# Reading the interface of a flavodoxin minibinder

The starting design is a helical minibinder of 66 residues that lies against a helix and several loops of its target, a flavodoxin from Actinomycetes.

Target sequence: MHVLVTVGSRHGSTREIGDSLAGVLEREAHTVAQVDPDDVTSLVGYDAVVLGSAIYAGQMTESVRALVRRLEAALVDIPLWLFWSGPIGARARPVGEPDDVRLLQRRLKPRGVHMFGGQLATAGLGMAERSLVAAVGAVPGDYRDFEAVDSWAEQIAVELRAKARPGIEIPPSGQWRGLGPA

Starting design: SMTLKEFYEEFKDVIKNASPQEKRDFVKRVLDDPTLLAFAKRSIPKLSEEEKYVAKEMALDVIYNN

A model of the two together, with the target as the first chain:
Amino acid sequence: MHVLVTVGSRHGSTREIGDSLAGVLEREAHTVAQVDPDDVTSLVGYDAVVLGSAIYAGQMTESVRALVRRLEAALVDIPLWLFWSGPIGARARPVGEPDDVRLLQRRLKPRGVHMFGGQLATAGLGMAERSLVAAVGAVPGDYRDFEAVDSWAEQIAVELRAKARPGIEIPPSGQWRGLGPA
Amino acid sequence: SMTLKEFYEEFKDVIKNASPQEKRDFVKRVLDDPTLLAFAKRSIPKLSEEEKYVAKEMALDVIYNN
């Protein structure tokens, strides 16, 4: 299967989730294109899409939002998996799913949706920024669970293989018609 | 000048009612003003858990999602 993996990410941590996902799909014998959302102009030639985004303040990245506005009809018509990552921690948001996640689930009807933990680093932050990060109780660290990412990617690969490979039925003995396979 | 009480009420209103862009603008204002930053640091412990989570998302959106 030809799979587009496209991920909105500003600092690379969510893109690295997409990289791992693409690696699993390639090991499972799918052809993967990893294309920045701003560079996706058409879905022609792809059999499926994996769309990912970092989420801040309930919103996906502008590049992902722009992609959805541009290609909504095509995205509705293709097998689609959606993932998102928050700035920290794997779950249990006190306020439920981010607004853009709920919107995209309603509009695009993905075959699967998954949330992954993100990465929070303080390198390159000024004193005011570091102070606010501490005040809101954010703890720097890498909260990404790449084992969970790989497991989800394997599920996607299985679903894509079931779609791409029609079952081969061995006919009963004695009724073989002689064409290969007849 | 703005008092701590006035800031706290604005902060809660922004958390509850503001658009994503208004939330970003509020955080940028806090980061640019040491007095407002001090007010934010004193206000956050008084927030509910739901409000704290939104405050965290707002702050990290500005800080990490340039």
């Amino acid at each position: 299967m030809h799979v587009l993996v496209t991920v909105g990410s500003r600092h690379g941590s969510t893109r690295e989730i997409g990289d791992s996902l693409a690696g699993v799909l390639e090991r499972e014998a799918h052809t993967v294109a990893q294309v920045d959302p701003d560079d996706v102009t058409s879905l022609v030639g792809y059999d499926a899409v994996v769309l990912g985004s970092a989420i801040y303040a309930g919103q996906m990245t502008e590049s992902v939002r722009a992609l959805v506005r541009r290609l909504e009809a095509a995205l509705v018509d293709i097998p689609l998996w959606l993932f998102w990552s928050g700035p920290i921690g794997a779950r249990a948001r006190p306020v439920g799913e981010p607004d853009d996640v709920r919107l995209l689930q309603r509009r695009l009807k993905p075959r699967g949706v998954h949330m992954f933990g993100g990465q929070l680093a303080t390198a390159g932050l000024g004193m005011a920024e570091r102070s606010l990060v501490a005040a809101v109780g954010a703890v720097p660290g890498d909260y990404r669970d790449f084992e969970a990412v790989d497991s989800w990617a394997e599920q996607i690969a299985v679903e894509l293989r079931a779609k791409a490979r029609p079952g081969i039925e061995i006919p009963p003995s004695g009724q073989w018609r002689g064409l290969g396979p007849a | 000048s703005m008092t701590l009480k006035e800031f706290y009420e604005e902060f809660k209103d922004v958390i509850k009612n503001a658009s994503p862009q208004e939330k970003r603008d509020f955080v940028k204002r806090v980061l640019d003003d040491p007095t407002l930053l001090a007010f934010a640091k004193r206000s956050i412990p008084k927030l509910s858990e739901e409000e704290k989570y939104v405050a965290k998302e707002m702050a990290l959106d500005v800080i990490y999602n340039n």

Binder helix 4 supplies most of the interface, running from target Pro94, past the target helix bearing Leu132 and Val136, to target Leu120 and His11. Binder Leu31 and Leu37, from helices 2 and 3, also rest on that target helix. All structures and effects described here are model predictions, untested by experiment.

Each round changes binder residues in the best design so far.

## Round 1: p.Lys56Gln

What happens when this helix 4 lysine becomes an uncharged glutamine?

Result: Predicted binding is about the same, so Lys56 stays. The lysine touches target Ile88 and Val136. Glutamine trades Ile88 for target Arg91 and hydrogen-bonds to the Val136 backbone, while binder Glu49 gains a salt bridge to Arg91, all without clear benefit.

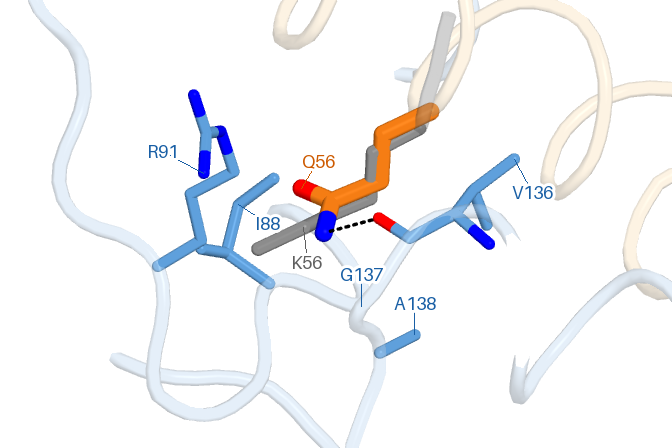
Binder p.Lys56Gln, with the old side chain gray, the new one orange, and target residues including Ile88, Arg91 and Val136 blue. Only one of the repeated predictions is pictured each time, with dashes for its possible hydrogen bonds; a bond that most other predictions lack is treated as absent in the text.

## Round 2: p.Leu31Asn and p.Lys56Ile

How does asparagine in helix 2 fare with isoleucine in helix 4?

Result: The pair is predicted to weaken binding and is dropped. Binder Leu31 covers target Ala128, Glu129 and Leu132, whereas asparagine only grazes this patch, and binder Leu37 loses its hold there too. Binder Ile56 meets target Val136 and Ala138. Lost nonpolar cover is a plausible cause, though neither change is isolated.

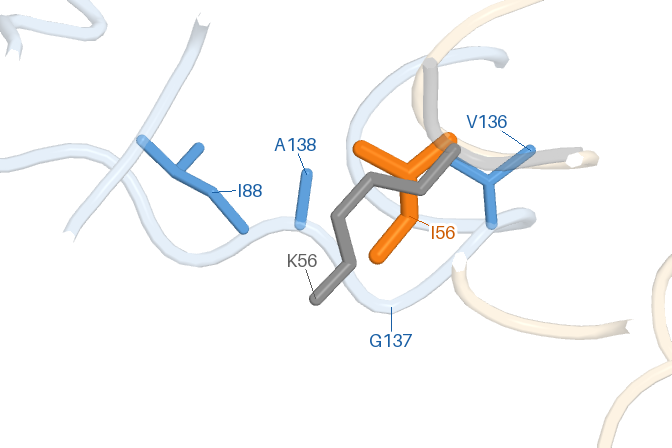
Binder p.Lys56Ile beside target Ile88, Val136 and Ala138.

## Round 3: p.Glu50Asn and p.Tyr64Gln

What do amide side chains toward either end of helix 4 do?

Result: Modelled stability is essentially unchanged, and neither change is kept. Binder position 50 nearly loses target Pro94. Binder Gln64 retains target Leu120 but gives up tyrosine's contact with Leu125 and its hydrogen bonds to His11 and Ala121. The contacts do not explain why this costs so little.

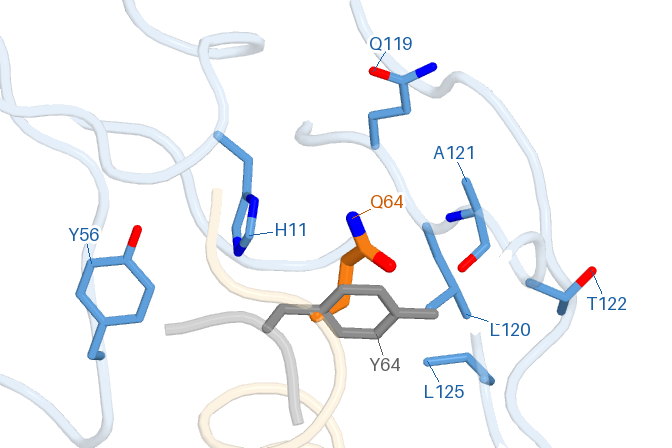
Binder p.Tyr64Gln among target His11, Leu120, Ala121 and Leu125.

## Round 4: p.Lys56His and p.Tyr64Phe

What follows from a histidine at 56 and removal of the hydroxyl at 64?

Result: Predicted binding holds level, and the pair is set aside. Histidine exchanges target Ile88 for Ala138. Phenylalanine loses the hydrogen bond to target Ala121 but reaches target Tyr56 and Val133, which may compensate.

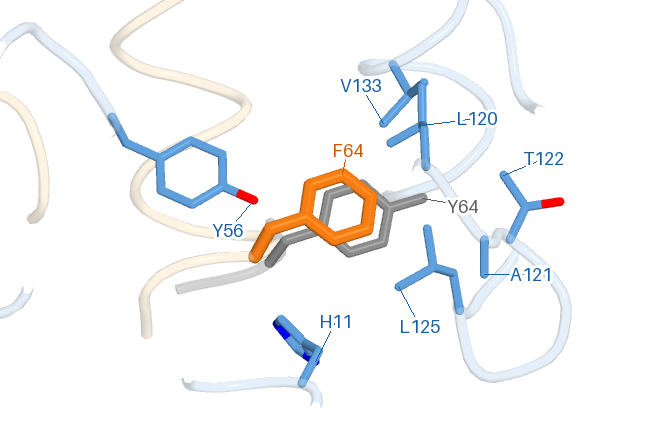
Binder p.Tyr64Phe with target Tyr56, Leu120, Ala121 and Val133.

## Round 5: p.Glu57Asp

Does shortening this helix 4 acid matter?

Result: The change is predicted to be neutral, so binder Glu57 remains. Both acids form a salt bridge with target Arg93, whose flexible side chain can probably accommodate either length.

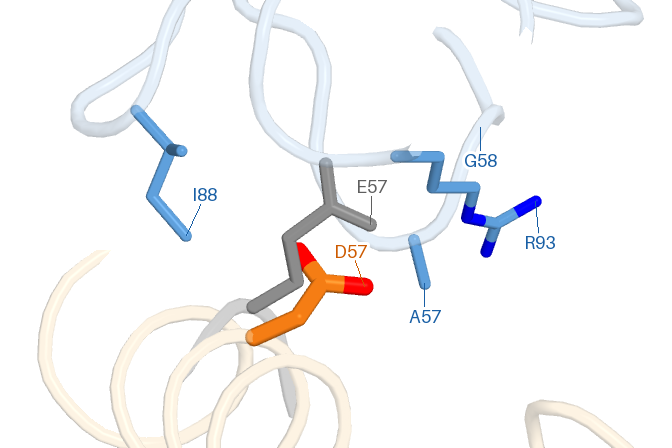
Binder p.Glu57Asp near target Ala57 and Arg93.

## Round 6: p.Lys56Met and p.Ala59Val

How does a more hydrophobic helix 4 fare?

Result: The complex is predicted to be about as stable, and the pair is not adopted. Methionine swaps target Ile88 for Arg91, and valine adds target Val133 to alanine's Leu132 and Val136. Losses elsewhere, including binder Tyr64's backbone hydrogen bond to target His11, may offset this.

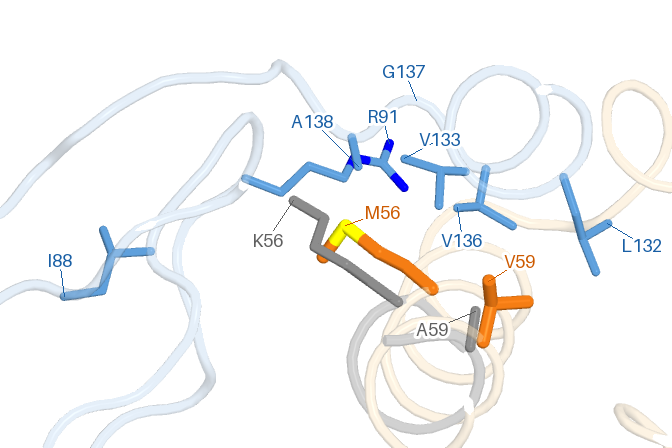
Binder p.Lys56Met and p.Ala59Val against target Arg91, Leu132, Val133 and Val136.

## Round 7: p.Asn65Lys and p.Asn66Ser

What comes of replacing the asparagines in the binder's tail?

Result: Expected binding hardly moves, and both asparagines stay. Binder Asn65 hydrogen-bonds to target Arg10 and leans on target Tyr56, while lysine merely brushes them. Position 66 goes from marginal contact to nothing persistent. The tail apparently contributes little in this design.

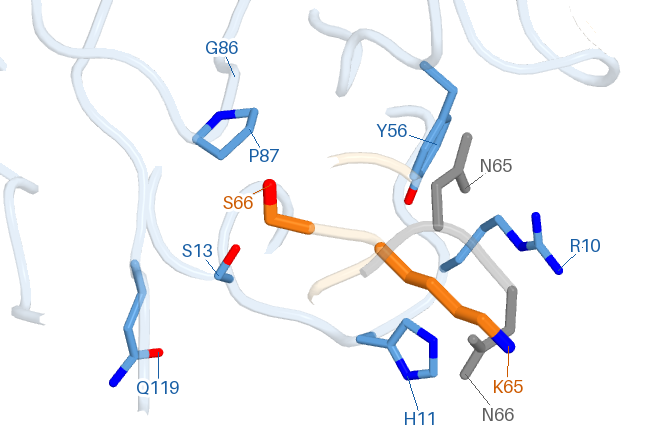
Binder p.Asn65Lys and p.Asn66Ser near target Arg10, His11 and Tyr56.

## Round 8: p.Glu57Gln and p.Asp61Ala

What if helix 4 sheds two negative charges?

Result: No clear shift in binding is predicted, and the acids are retained. Binder position 57 loses its salt bridge to target Arg93, and position 61 largely withdraws from target Tyr56 and Ala57. Charged groups pay to leave water, which may make these contacts worth little overall.

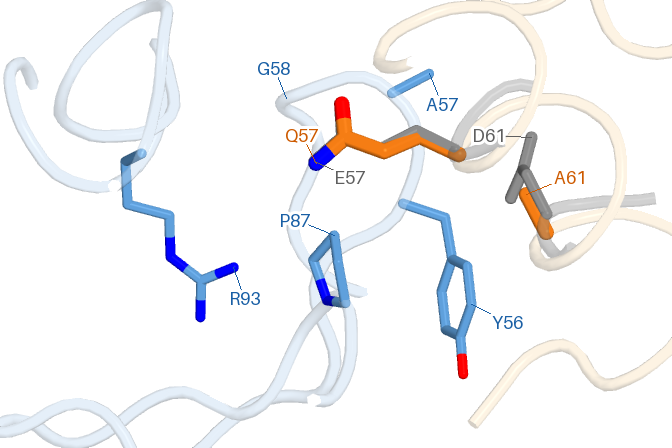
Binder p.Glu57Gln and p.Asp61Ala with target Tyr56, Ala57, Pro87 and Arg93.

## Round 9: p.Glu50Tyr and p.Tyr53Phe

What happens when helix 4 gains a ring at 50 and loses a hydroxyl at 53?

Result: Together these changes are predicted to stabilize the complex, and both are carried forward. Binder position 50 moves from target Pro94 to Val95. Binder Phe53 forfeits a hydrogen bond to target Arg93, but stays against Arg93, Pro94 and Val95 and adds Ile88. This loop's nonpolar surfaces probably suit the rings, though the credit cannot be divided here.

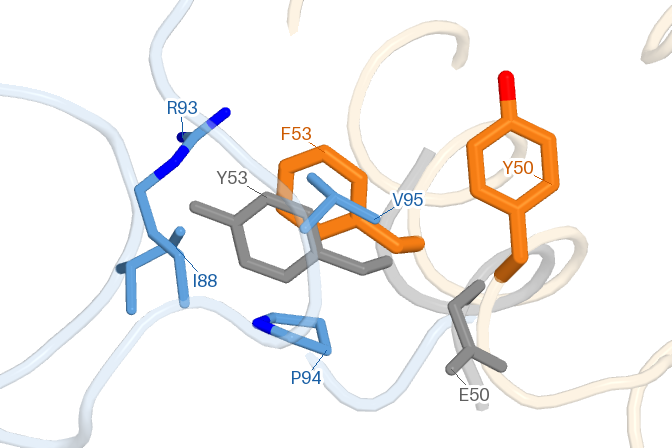
Binder p.Glu50Tyr and p.Tyr53Phe along target Ile88, Arg93, Pro94 and Val95.

## Round 10: p.Arg24His and p.Tyr64Phe

How does phenylalanine at 64 fare alongside histidine in helix 2?

Result: This combination is predicted to weaken binding and is discarded. Binder position 24 loses a faint contact with target Gln59. Phenylalanine trades target Tyr56 for Val133 and lacks the hydrogen bonds to target His11 and Ala121. Binder Asn66 also loses a backbone hydrogen bond to target Arg10, present in the best design so far. Since round 4 tolerates phenylalanine, the missing hydroxyl is an incomplete explanation.

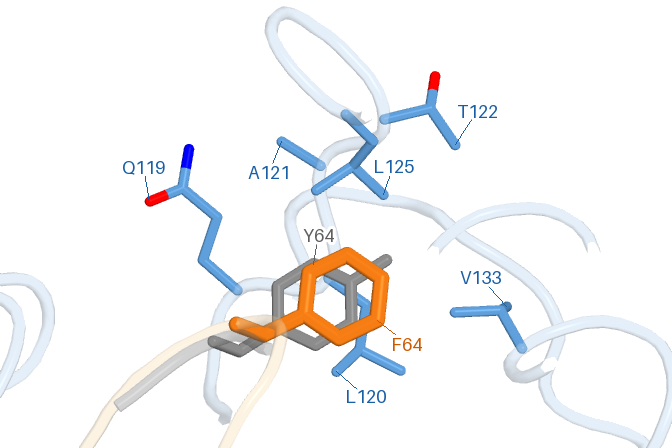
Binder p.Tyr64Phe near target Leu120, Ala121, Leu125 and Val133, with the old binder overlaid on the new pose.

## Round 11: p.Tyr50Glu and p.Tyr64Ile

What if glutamate returns to 50 while 64 becomes isoleucine?

Result: The changes are predicted to destabilize the complex, so both tyrosines stay. Binder Glu50 still reaches target Val95 and adds Pro94. Isoleucine keeps only target Leu120 of tyrosine's partners, and binder Asn66 releases target Arg10. The contacts point toward position 64 without isolating it.

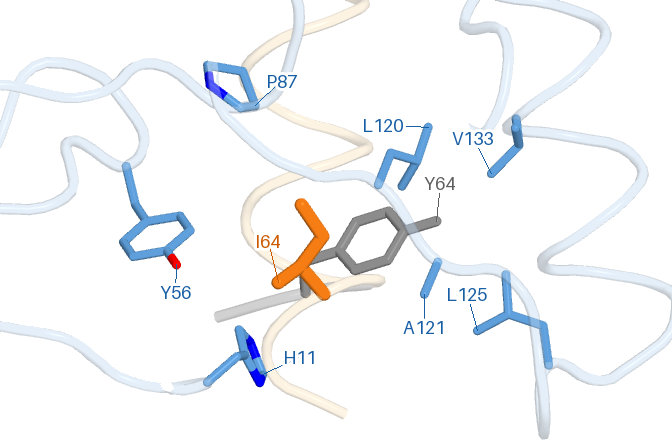
Binder p.Tyr64Ile among target His11, Tyr56, Leu120 and Ala121.

## Round 12: p.Leu31Tyr and p.Tyr64Leu

What happens when a leucine and a tyrosine trade places?

Result: The swap is predicted to weaken binding greatly and is rejected. Binder Tyr31 keeps target Ala128 and Glu129 but misses Leu132. Binder Leu64 gains target Pro87 while losing Leu125 and Ala121, and the tail's backbone bond to target Arg10 disappears. A new salt bridge from binder Asp61 to Arg10 evidently cannot make up the difference.

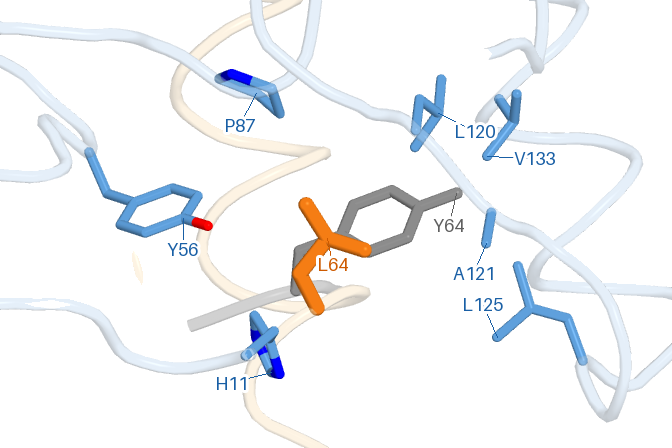
Binder p.Tyr64Leu with target Tyr56, Pro87, Leu120 and Leu125.

## Round 13: p.Ile44Leu and p.Asp61Gly

How do leucine in helix 3 and glycine in helix 4 affect the complex?

Result: They are predicted to destabilize it, and neither is kept. Leucine preserves isoleucine's contacts with target Ala135 and Val136. Glycine loses target Ala57 and only skims target Tyr56, while binder Ala59 and Asn66 also lose contacts. Alanine at 61 is tolerated in round 8, so glycine's tendency to loosen helices may be responsible.

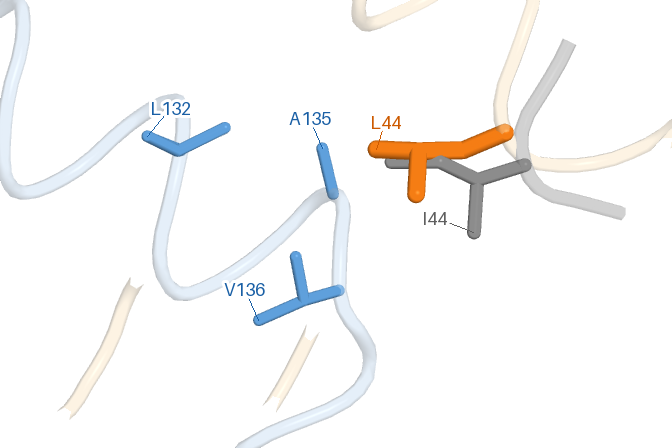
Binder p.Ile44Leu beside target Leu132, Ala135 and Val136.

## Round 14: p.Phe53Tyr

What does restoring the hydroxyl at 53 do by itself?

Result: It is predicted to weaken binding, so binder Phe53 remains. Phenylalanine lies against target Ile88, Arg93, Pro94 and Val95, but tyrosine holds only Val95, and binder Asn66 loses its bond to target Arg10. With binder Tyr50 present, the hydroxyl seems to keep the ring from settling onto the loop.

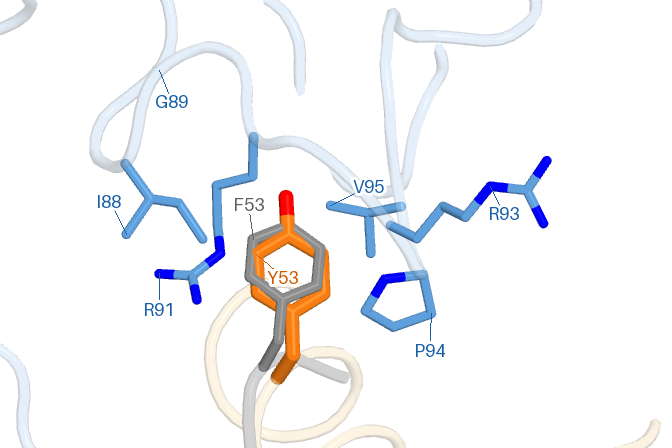
Binder p.Phe53Tyr along target Ile88, Arg93, Pro94 and Val95.

## Round 15: p.Leu60Ala

What follows when this helix 4 leucine is trimmed to alanine?

Result: This single change is predicted to destabilize the complex severely and is dropped. Leucine spans target Pro87 and Ala138, whereas alanine reaches only Pro87. The binder shifts, losing hydrogen bonds from its Tyr64 to target Ala121 and from its Asn66 to target Arg10. Leucine's bulk probably seats the helix.

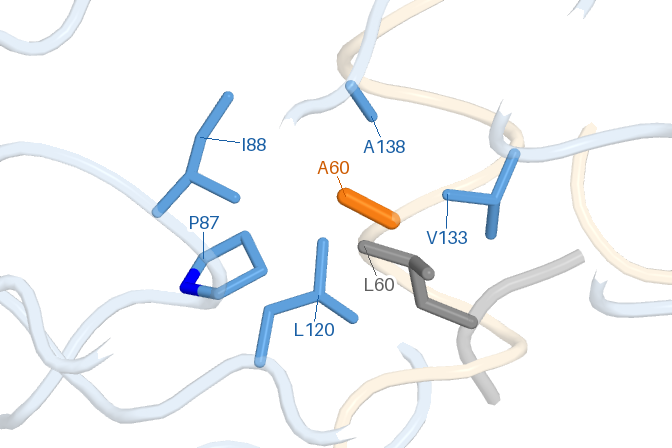
Binder p.Leu60Ala among target Pro87, Leu120, Val133 and Ala138.

## Round 16: p.Lys56Gln

How does glutamine at 56 fare with binder Tyr50 and Phe53 in place?

Result: Here it is predicted to strengthen binding, and it is carried forward. Lysine now touches only target Val136. Glutamine keeps that contact and hydrogen-bonds to both the Val136 backbone and target Arg91. The Arg91 hydrogen bond is absent in round 1, where lysine also has an Ile88 contact to lose, which may explain the different outcomes.

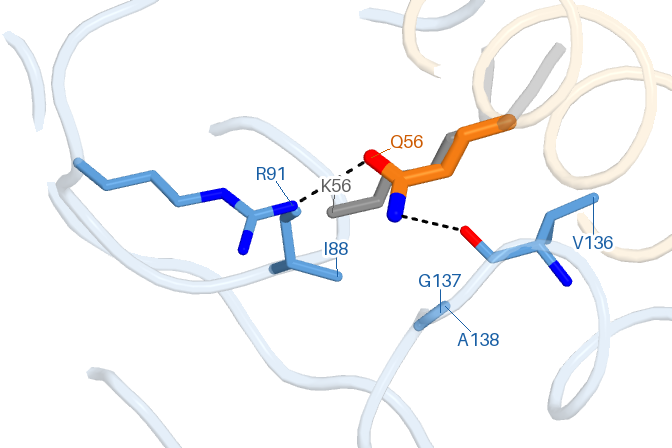
Binder p.Lys56Gln near target Arg91 and Val136.

## Round 17: p.Leu37Glu and p.Asn65Ser

What do an acid in helix 3 and a serine in the tail do?

Result: The pair is predicted to weaken binding sharply and is discarded. Binder Glu37 keeps target Ala128 but loses Leu132. Serine loses target Tyr56, and both tail residues lose their hydrogen bonds to target Arg10. Because round 7 tolerates a changed tail, a charge beside the nonpolar patch is the likelier cause, though it is not isolated.

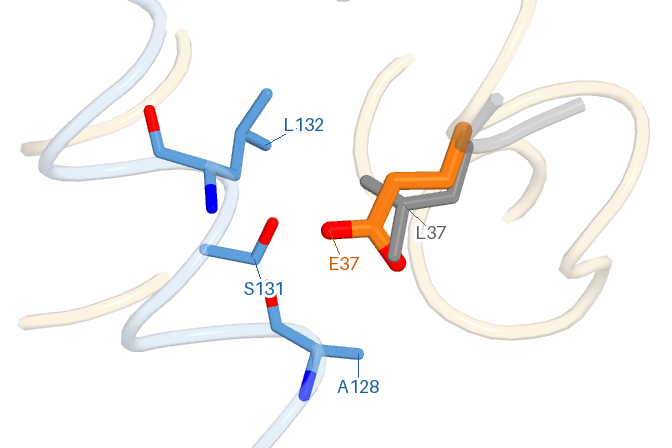
Binder p.Leu37Glu against target Ala128, Ser131 and Leu132.

## The best design: p.Glu50Tyr, p.Tyr53Phe and p.Lys56Gln

The overall best design carries the changes from rounds 9 and 16. Together they are predicted to strengthen binding greatly over the start, and the interface is modelled with confidence.

Final sequence: SMTLKEFYEEFKDVIKNASPQEKRDFVKRVLDDPTLLAFAKRSIPKLSEYEKFVAQEMALDVIYNN

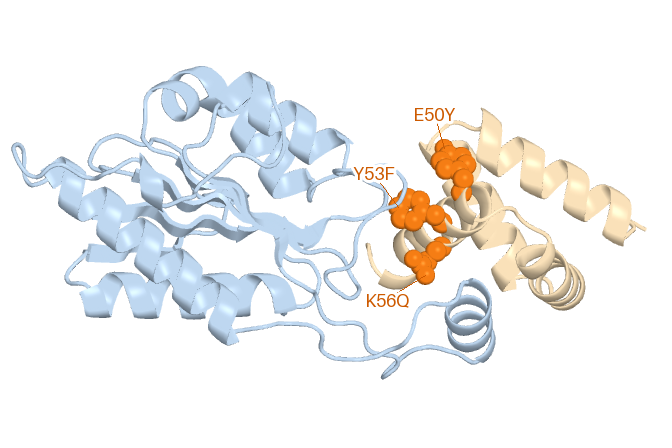
The whole final complex, with the target pale blue, the binder pale orange, and the side chains from p.Glu50Tyr, p.Tyr53Phe and p.Lys56Gln as orange spheres.

## What this target wants from a binder

The predictions favor a nonpolar core edged with hydrogen bonds. Single changes give the clearest evidence: a bulky leucine at binder position 60 against target Pro87 and Ala138, phenylalanine at 53 on target Pro94 and Val95 alongside binder Tyr50, and, with those rings present, glutamine at 56 linking target Arg91 and Val136.

Paired changes suggest keeping binder Leu31 and Leu37 over target Leu132. They also favor binder Tyr64, whose ring meets target Leu120 and Leu125 while it hydrogen-bonds to Ala121, although the starting design tolerates its replacement. Binder positions 57 and 61 and the tail look more permissive, at least in that starting design.

The predictions argue against shrinking position 60 or restoring the hydroxyl at 53 beside Tyr50. Less certainly, they disfavor polar or charged replacements at 31 and 37, aliphatic side chains at 64, and glycine at 61.